Side-chain changes in a minibinder against ferredoxin

The target was ferredoxin from Acidobacteriota: MPFVITDPCIGTKDTACVDVCPVDCIHPRKDAPEFEAATMLYIHPEECIDCGACVPACPVTAIYDSVDSVPSSQKDLIEANQVYRNGDAAAMAAAEAIVQAHIGARADLMQLDPNERQAAH

The starting minibinder was: SIYRRSRRAGDRFFRKHRRRFKGRRERRAVRAMAALLKQHIIMARKGGFTDMERFLEDNKEYFERTRDKLYKLYGYRISDRQLRRILRLLEREI

Here is the predicted structure of the unmutated complex.
């Protein structure tokens, strides 16, 4: 089961995880034209080799090592990782719609900083 | 963090051993495998386990799947001999 980026990444997009990924399966990269528009970063589940390097790299603890380990309040974001394909407008829009629905459903949390959101889940 | 000086996972390993691995496709696959093995060695040592040859054998199916993924991504399949060589080189460095 692949790794999943979740809620604390929303608005954070630190990219340390991108830098340490040995197969470059985390997008968008900071220098990509898609970076500014993306609300969070996404792990490509088929390309991920489950090395674990990204988890300690994330300063806001947004990355889980399996679908089963994702807190129930963030399971909606699993699909966002599954559908996102950098450079594919339809796939990017689909992932964005999921993330925006999550933001709406969690509006009470979005005013918190990423580490506070992480702890609240 | 220390990674502010590092480019990508496996870059230090690759720079140190670049003459041992030829061709762009091979080097990409080896770099990725080295990054993965390094994480496993670190975690195994934290748990007090140091027999990484046995670890490879006990997790043979996992490493077969990993080599298949790297072949799909980069067009190069790491052999059993190369996997063990990468492991030996990493154990000396860590």
């Amino acid at each position: 089961m692949p790794f999943v980026i979740t809620d604390p990444c929303i608005g954070t997009k630190d990219t340390a995880c991108v830098d340490v990924c040995p197969v470059d399966c985390i997008h968008p990269r900071k220098d990509a034209p898609e970076f500014e528009a993306a609300t969070m970063l996404y792990i490509h589940p088929e390309e991920c080799i489950d090395c674990g390097a990204c988890v300690p790299a994330c300063p806001v603890t947004a990355i889980y090592d399996s679908v089963d380990s994702v807190p129930s309040s963030q399971k909606d974001l699993i699909e966002a990782n599954q559908v996102y394909r950098n450079g594919d407008a339809a796939a990017m829009a689909a992932a964005e719609a999921i993330v925006q629905a999550h933001i709406g459903a969690r509006a009470d949390l979005m005013q918190l900083d990423p580490n506070e959101r992480q702890a609240a889940h | 963090s220390i990674y502010r000086r590092s480019r990508r996972a496996g870059d230090r390993f690759f720079r140190k051993h670049r003459r041992r691995f030829k061709g762009r496709r091979e080097r990409r696959a080896v770099r990725a495998m080295a990054a993965l093995l390094k994480q496993h060695i670190i975690m195994a040592r934290k748990g007090g386990f140091t027999d990484m040859e046995r670890f490879l054998e006990d997790n043979k199916e996992y490493f077969e799947r990993t080599r298949d993924k790297l072949y799909k991504l980069y067009g190069y399949r790491i052999s059993d001999r190369q996997l063990r060589r990468i492991l030996r080189l990493l154990e000396r460095e860590i």

Every structure and every effect on binding described here was predicted by computation, not measured.

The first variant carried A35R, in helix 2, and was predicted to bind far more tightly than the starting design. Alanine had simply rested against target P22. Arginine kept that contact, hydrogen-bonded to the proline's backbone and formed a salt bridge with target D24, so its reach and charge probably both helped. The pose shifted too: binder Y3 met target P56 and A57, and binder R7 bonded to the backbone of target D19, while some contacts with target C48 and I49 were lost. This variant became the parent, the design on which further changes were made.

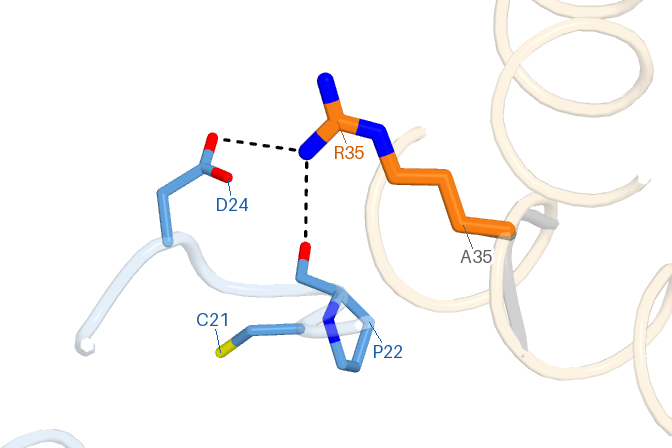
A35R near target C21, P22 and D24, with the old binder laid onto the new pose; the old side chain is gray, the new one orange and the target residues blue. Here and below, any dashes link polar atoms that lie close in one sampled model; the text counts only contacts that most of the models share.

Relative to the parent, R7L, Q39W and Y62W together were predicted to strongly disfavor complex formation. In helix 1, binder R7 had paired with target D24 and bonded to the backbone of target D19 and C21, whereas leucine only touched target V20. Binder Q39 and Y62 had hydrogen-bonded to the target backbone at V20 and C51, respectively, and neither tryptophan found a steady contact. Losing these polar interactions plausibly explained the result, though no single change could be blamed. The parent was kept.

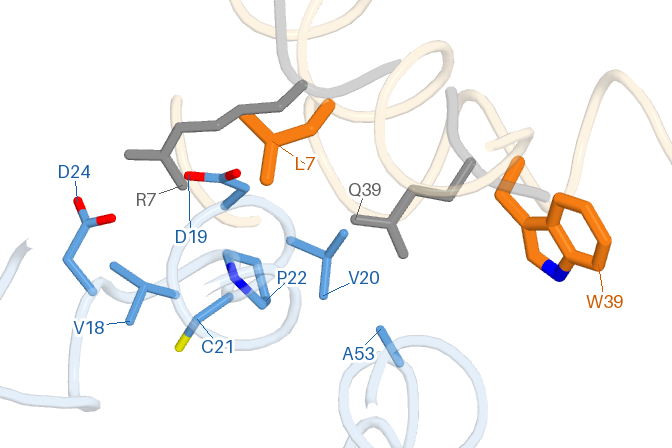
R7L and Q39W, with target V18 through P22, D24 and A53.

The variant with R7K, Q39M and L73V roughly matched the parent in predicted binding. Lysine preserved the salt bridge to target D24 and bonded to the target backbone at V18, D19 and C21, suggesting that either long basic side chain could serve there. Methionine gave up the hydrogen bond to target V20 and only grazed target C51 and A53. In helix 3, valine still touched target E47 but lost leucine's contact with target V23. None of these changes was carried forward.

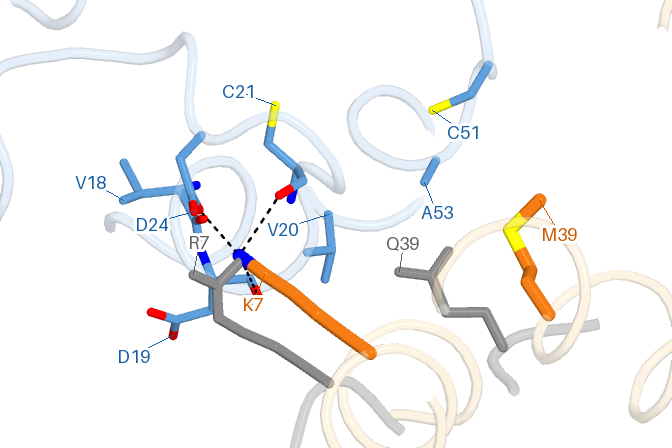
R7K and Q39M, with target V18 through C21, D24, C51 and A53.

Following R35Y, the binder was expected to hold the target far less tightly. Tyrosine still lay against target P22, but it made neither the backbone hydrogen bond nor the salt bridge to target D24. The pose moved, and binder Y62 left target C51 for the backbone of target I49. Since alanine and tyrosine both touched the proline and both fared much worse than arginine, the polar interactions seemed to be what mattered. R35 stayed.

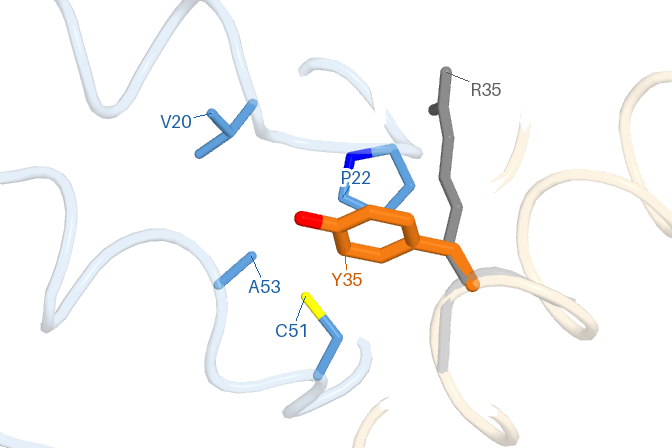
R35Y near target V20, P22, C51 and A53, with the old binder laid onto the new pose.

Compared with the parent, L73R appeared in the model to disfavor the complex heavily. Leucine had lain against target V23 and E47; arginine bonded to the V23 backbone and formed a salt bridge with E47, which by itself did not explain a loss. Across the interface, however, binder R7 lost its hydrogen bonds to target D19 and C21, and binder Y3 came off target P56. The cost may have arisen there, and the change was dropped.

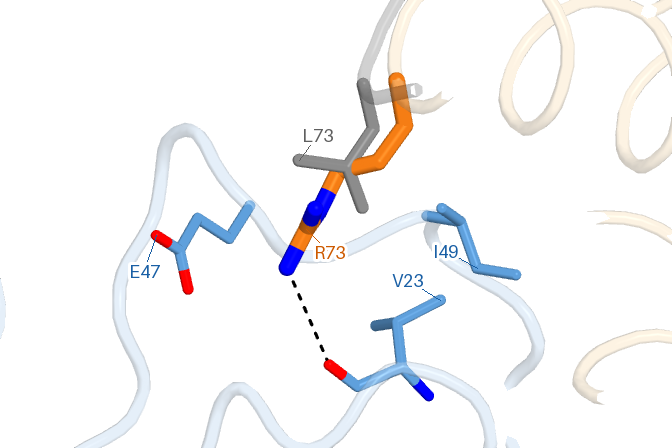
L73R beside target V23, E47 and I49.

The binder with K46M was about level with the parent in computed affinity. Neither lysine nor methionine at this helix 2 position made a lasting contact with the target, so removing the charge presumably mattered little. Binder Y3 lost its contact with target P56 at no evident cost. The parent stayed as it was.

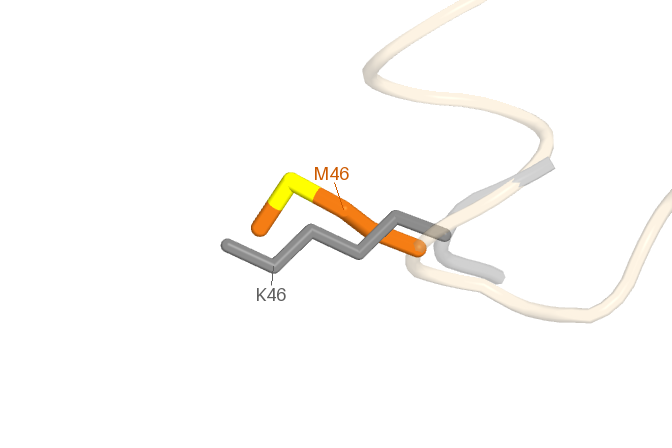
K46M, with no target residue close enough to be drawn.

After L70V, the binder was predicted to bind about as tightly as the parent. Both side chains reached from helix 3 to target I49, so the smaller valine apparently supplied enough nonpolar surface. Elsewhere, binder A32 slipped off target P22. Leucine was retained.

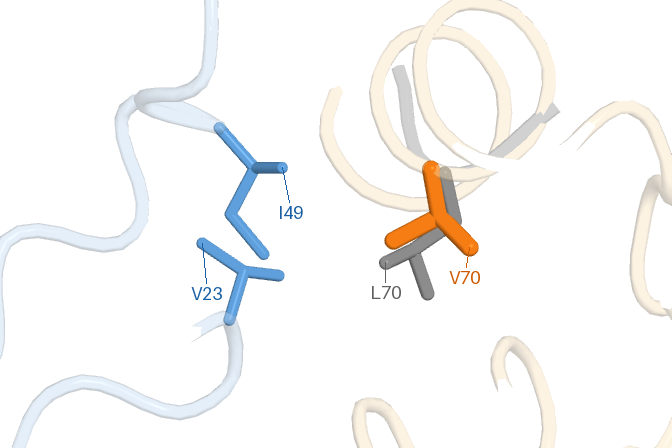
L70V beside target V23 and I49.

Relative to the parent, Q39F was computed to favor complex formation strongly. Glutamine's hydrogen bond to the backbone of target V20 gave way to an aromatic ring lying against target V20 and A53. Both are nonpolar, and covering them from helix 2 was probably worth more than a hydrogen bond that water could also provide. Binder L36 also gained contact with target P22 and binder T66 with target C51, while binder Y3 exchanged packing against target P56 for a hydrogen bond to its backbone. This variant became the parent.

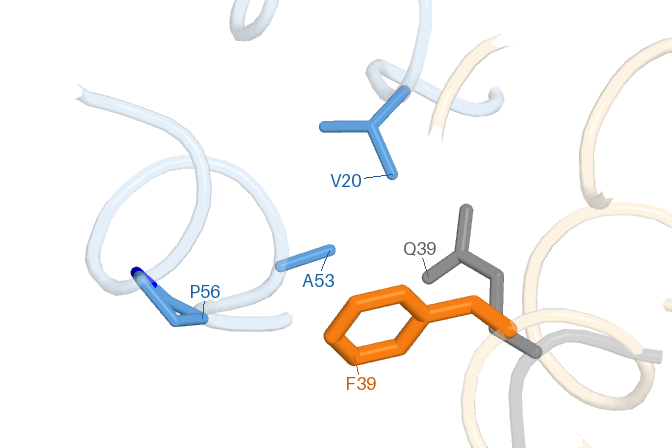
Q39F with target V20, A53 and P56.

The variant with K38A, T66V and L73K outbound the parent in the prediction. Binder position 38 had no steady target contact before or after. Valine at 66 kept threonine's contact with target C51, with a methyl group in place of the hydroxyl. Lysine at 73 lay along target V23 as leucine had, and added a salt bridge and a backbone hydrogen bond to target E47. Binder Y3 also picked up target A16. Either the charge pair or the more hydrophobic contact could have helped, but no change was tested alone. All three passed into the new parent.

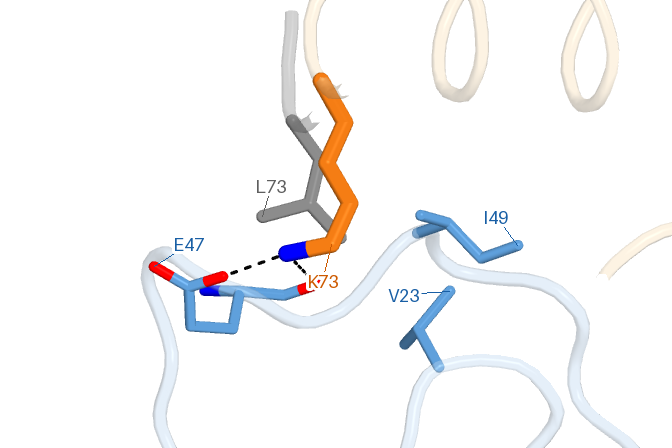
L73K beside target V23, E47 and I49.

Following A32I, K69F and L70I, predicted binding was far weaker. Isoleucine at 32, in helix 2, added target V23 to alanine's contact with target P22. Phenylalanine at 69 touched target E47 and I49 but gave up lysine's salt bridge to target D50, and isoleucine at 70 no longer held target I49. Binder K73 also lost its contact with target V23 and its bond to the E47 backbone. Helix 3 seemed less well seated, although the individual effects could not be separated. The changes were set aside.

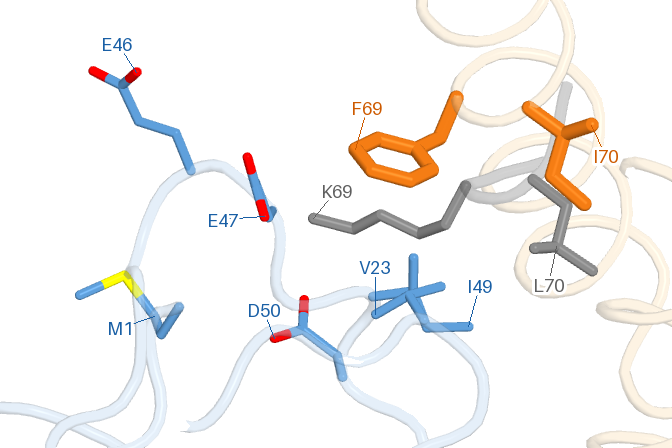
K69F and L70I, with target M1, V23, E46, E47, I49 and D50.

Against the parent, K73R seemed to leave modelled complex formation unaffected. Arginine kept lysine's salt bridge and backbone bond to target E47, and hydrogen-bonded to the backbone of target V23 instead of packing against that residue. Arginine here had fared much worse in an earlier parent, but this time binder Y3 and R7 lost nothing, suggesting that its effect depended on the surrounding interface. Lysine stayed.

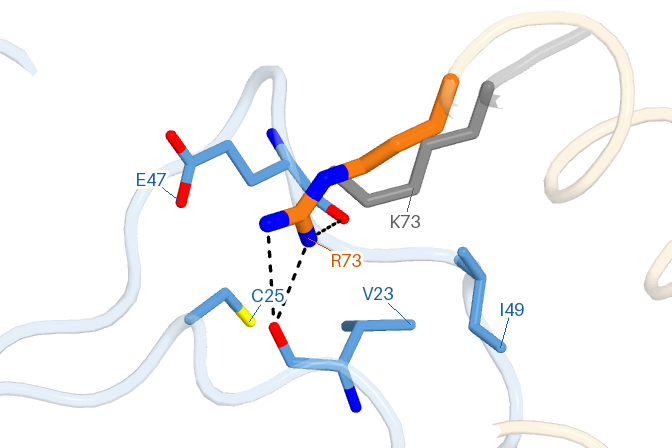
K73R with target V23, C25, E47 and I49.

The binder with V66I, K69A and K73L was predicted to match the parent. Isoleucine at 66 kept target C51 and also reached target I49. Alanine at 69 still touched target I49, and leucine at 73 covered target V23 and E47, but the salt bridges to target D50 and E47 disappeared, as did the contact between binder Y3 and target A16. Either those bridges contributed little or the added nonpolar contact compensated. The parent was retained.

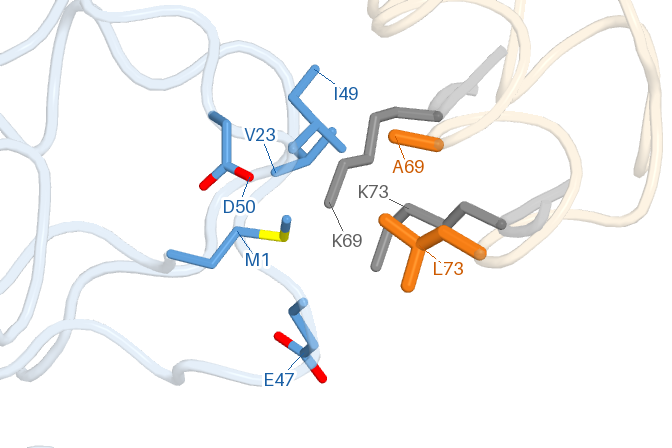
K73L and K69A, with target M1, V23, E47, I49 and D50.

With L70V, now made in the newer parent, the binder was again expected to bind about equally well. Valine maintained leucine's contact with target I49, though binder K73 lost its hydrogen bond to the backbone of target E47. That bond therefore looked dispensable. The change was not adopted.

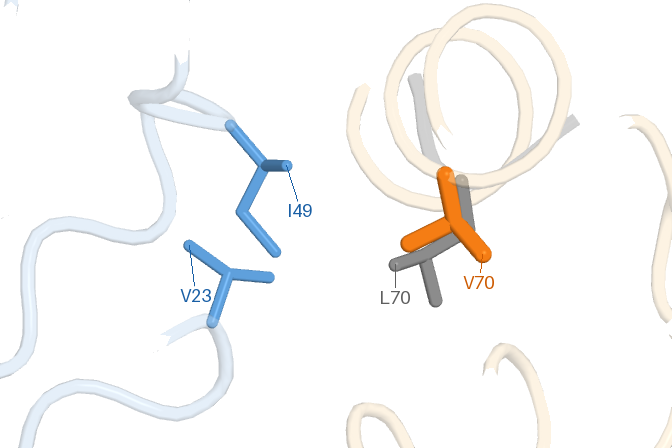
L70V with target V23 and I49.

Relative to the parent, F49E had no clear effect on predicted complex formation. This binder residue sat in a loop and engaged the target as neither phenylalanine nor glutamate, which probably explained why so drastic a change in chemistry was tolerated. Phenylalanine was kept.

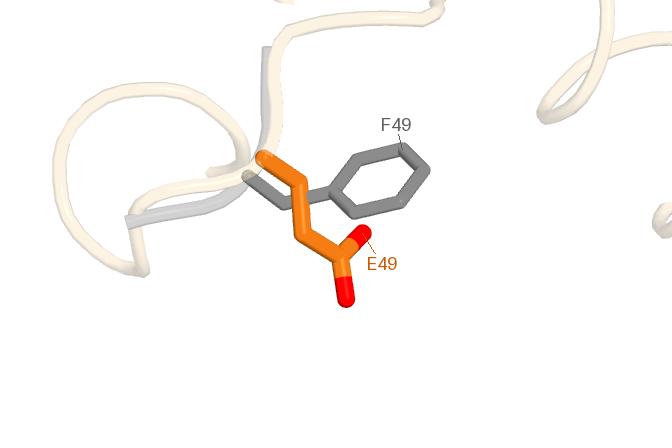
F49E in the binder, with no target residue near enough to be shown.

The variant with K69Y fell far short of the parent in predicted binding. Lysine had lain across target I49 and paired with target D50. With tyrosine, the binder could not be placed reliably on the target, so there were no new contacts to interpret. Since alanine had been tolerated alongside other changes, and phenylalanine had appeared in another poor variant, aromatic bulk may have mattered more than the lost charge. The parent stood.

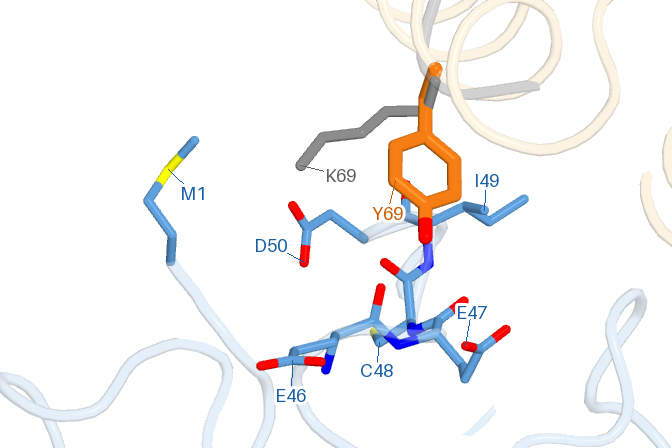
K69Y laid onto the earlier design's pose, with target M1 and E46 through D50.

Following K69R, the binder was computed to hold the target about as tightly as the parent. Arginine preserved the contact with target I49 and the salt bridge to target D50, and also leaned against that aspartate. A flexible chain with a positive tip seemed to suit these neighboring nonpolar and acidic residues in either form. Lysine remained.

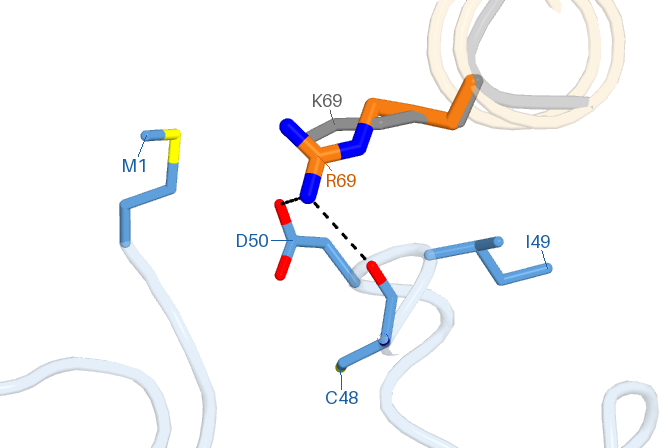
K69R with target M1, C48, I49 and D50.

Compared with the parent, Y3F left complex formation essentially unchanged in the prediction. Tyrosine, in helix 1, had contacted target A16, V20 and A57 and hydrogen-bonded to the backbone of target P56. Phenylalanine lay against all of these without the hydrogen bond, suggesting that the hydroxyl added little to the ring's contribution. The change was not carried forward.

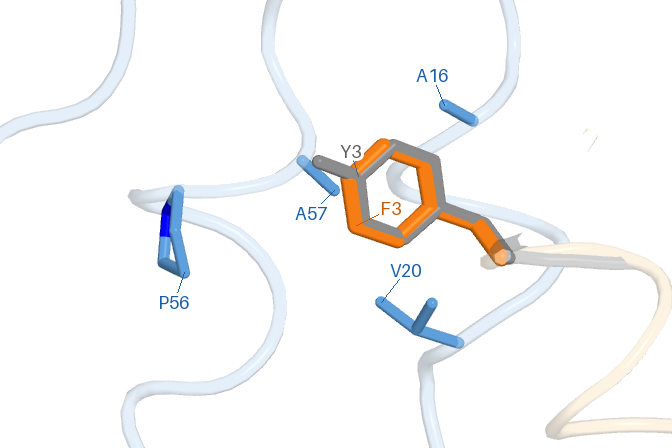
Y3F among target A16, V20, P56 and A57.

The best design overall carried A35R, K38A, Q39F, T66V and L73K. It was predicted to bind far better than the start, with a confidently modelled interface. Its sequence was: SIYRRSRRAGDRFFRKHRRRFKGRRERRAVRAMARLLAFHIIMARKGGFTDMERFLEDNKEYFERVRDKLYKKYGYRISDRQLRRILRLLEREI

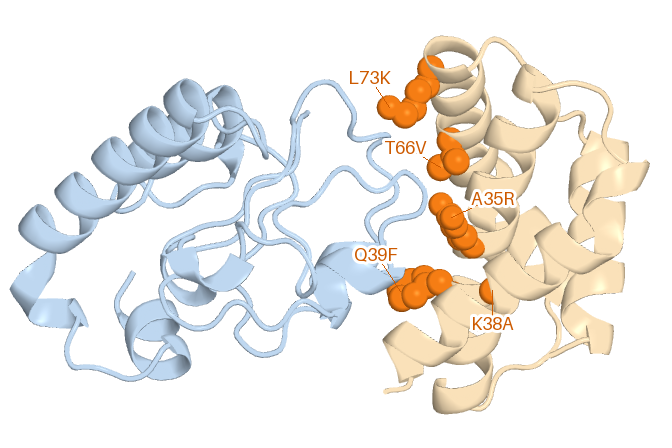
The whole final complex, with the target pale blue, the binder pale orange and the side chains that differ from the start as orange spheres.

Taken together, the predictions favored a binder that covered the target's nonpolar residues and met the nearby acids with long basic side chains. The clearest preferences lay in helix 2: arginine at 35, engaging target P22 and D24, and phenylalanine at 39, over target V20 and A53. Binder A32 and L36 completed the contact around target P22. In helix 1, either tyrosine or phenylalanine served at 3, and position 7 appeared to suit arginine or lysine, which could reach both target D24 and the nearby backbone.

Along helix 3, the favored design placed Y62 and V66 against target C51, L70 against target I49 and Y74 against target V23, with valine equally acceptable at 70. Lysine or arginine at 69 and 73 paired with target D50 and E47, although those salt bridges seemed replaceable and arginine at 73 was tolerated only in the later parent. The predictions argued against alanine or tyrosine at 35 and tyrosine at 69. Less certainly, because they were tried only in combination, they also argued against leucine at 7, tryptophan at 39 or 62, phenylalanine at 69 and isoleucine at 32 or 70. Changes at binder positions 46 and 49, which made no steady contact with the target, offered no predicted gain.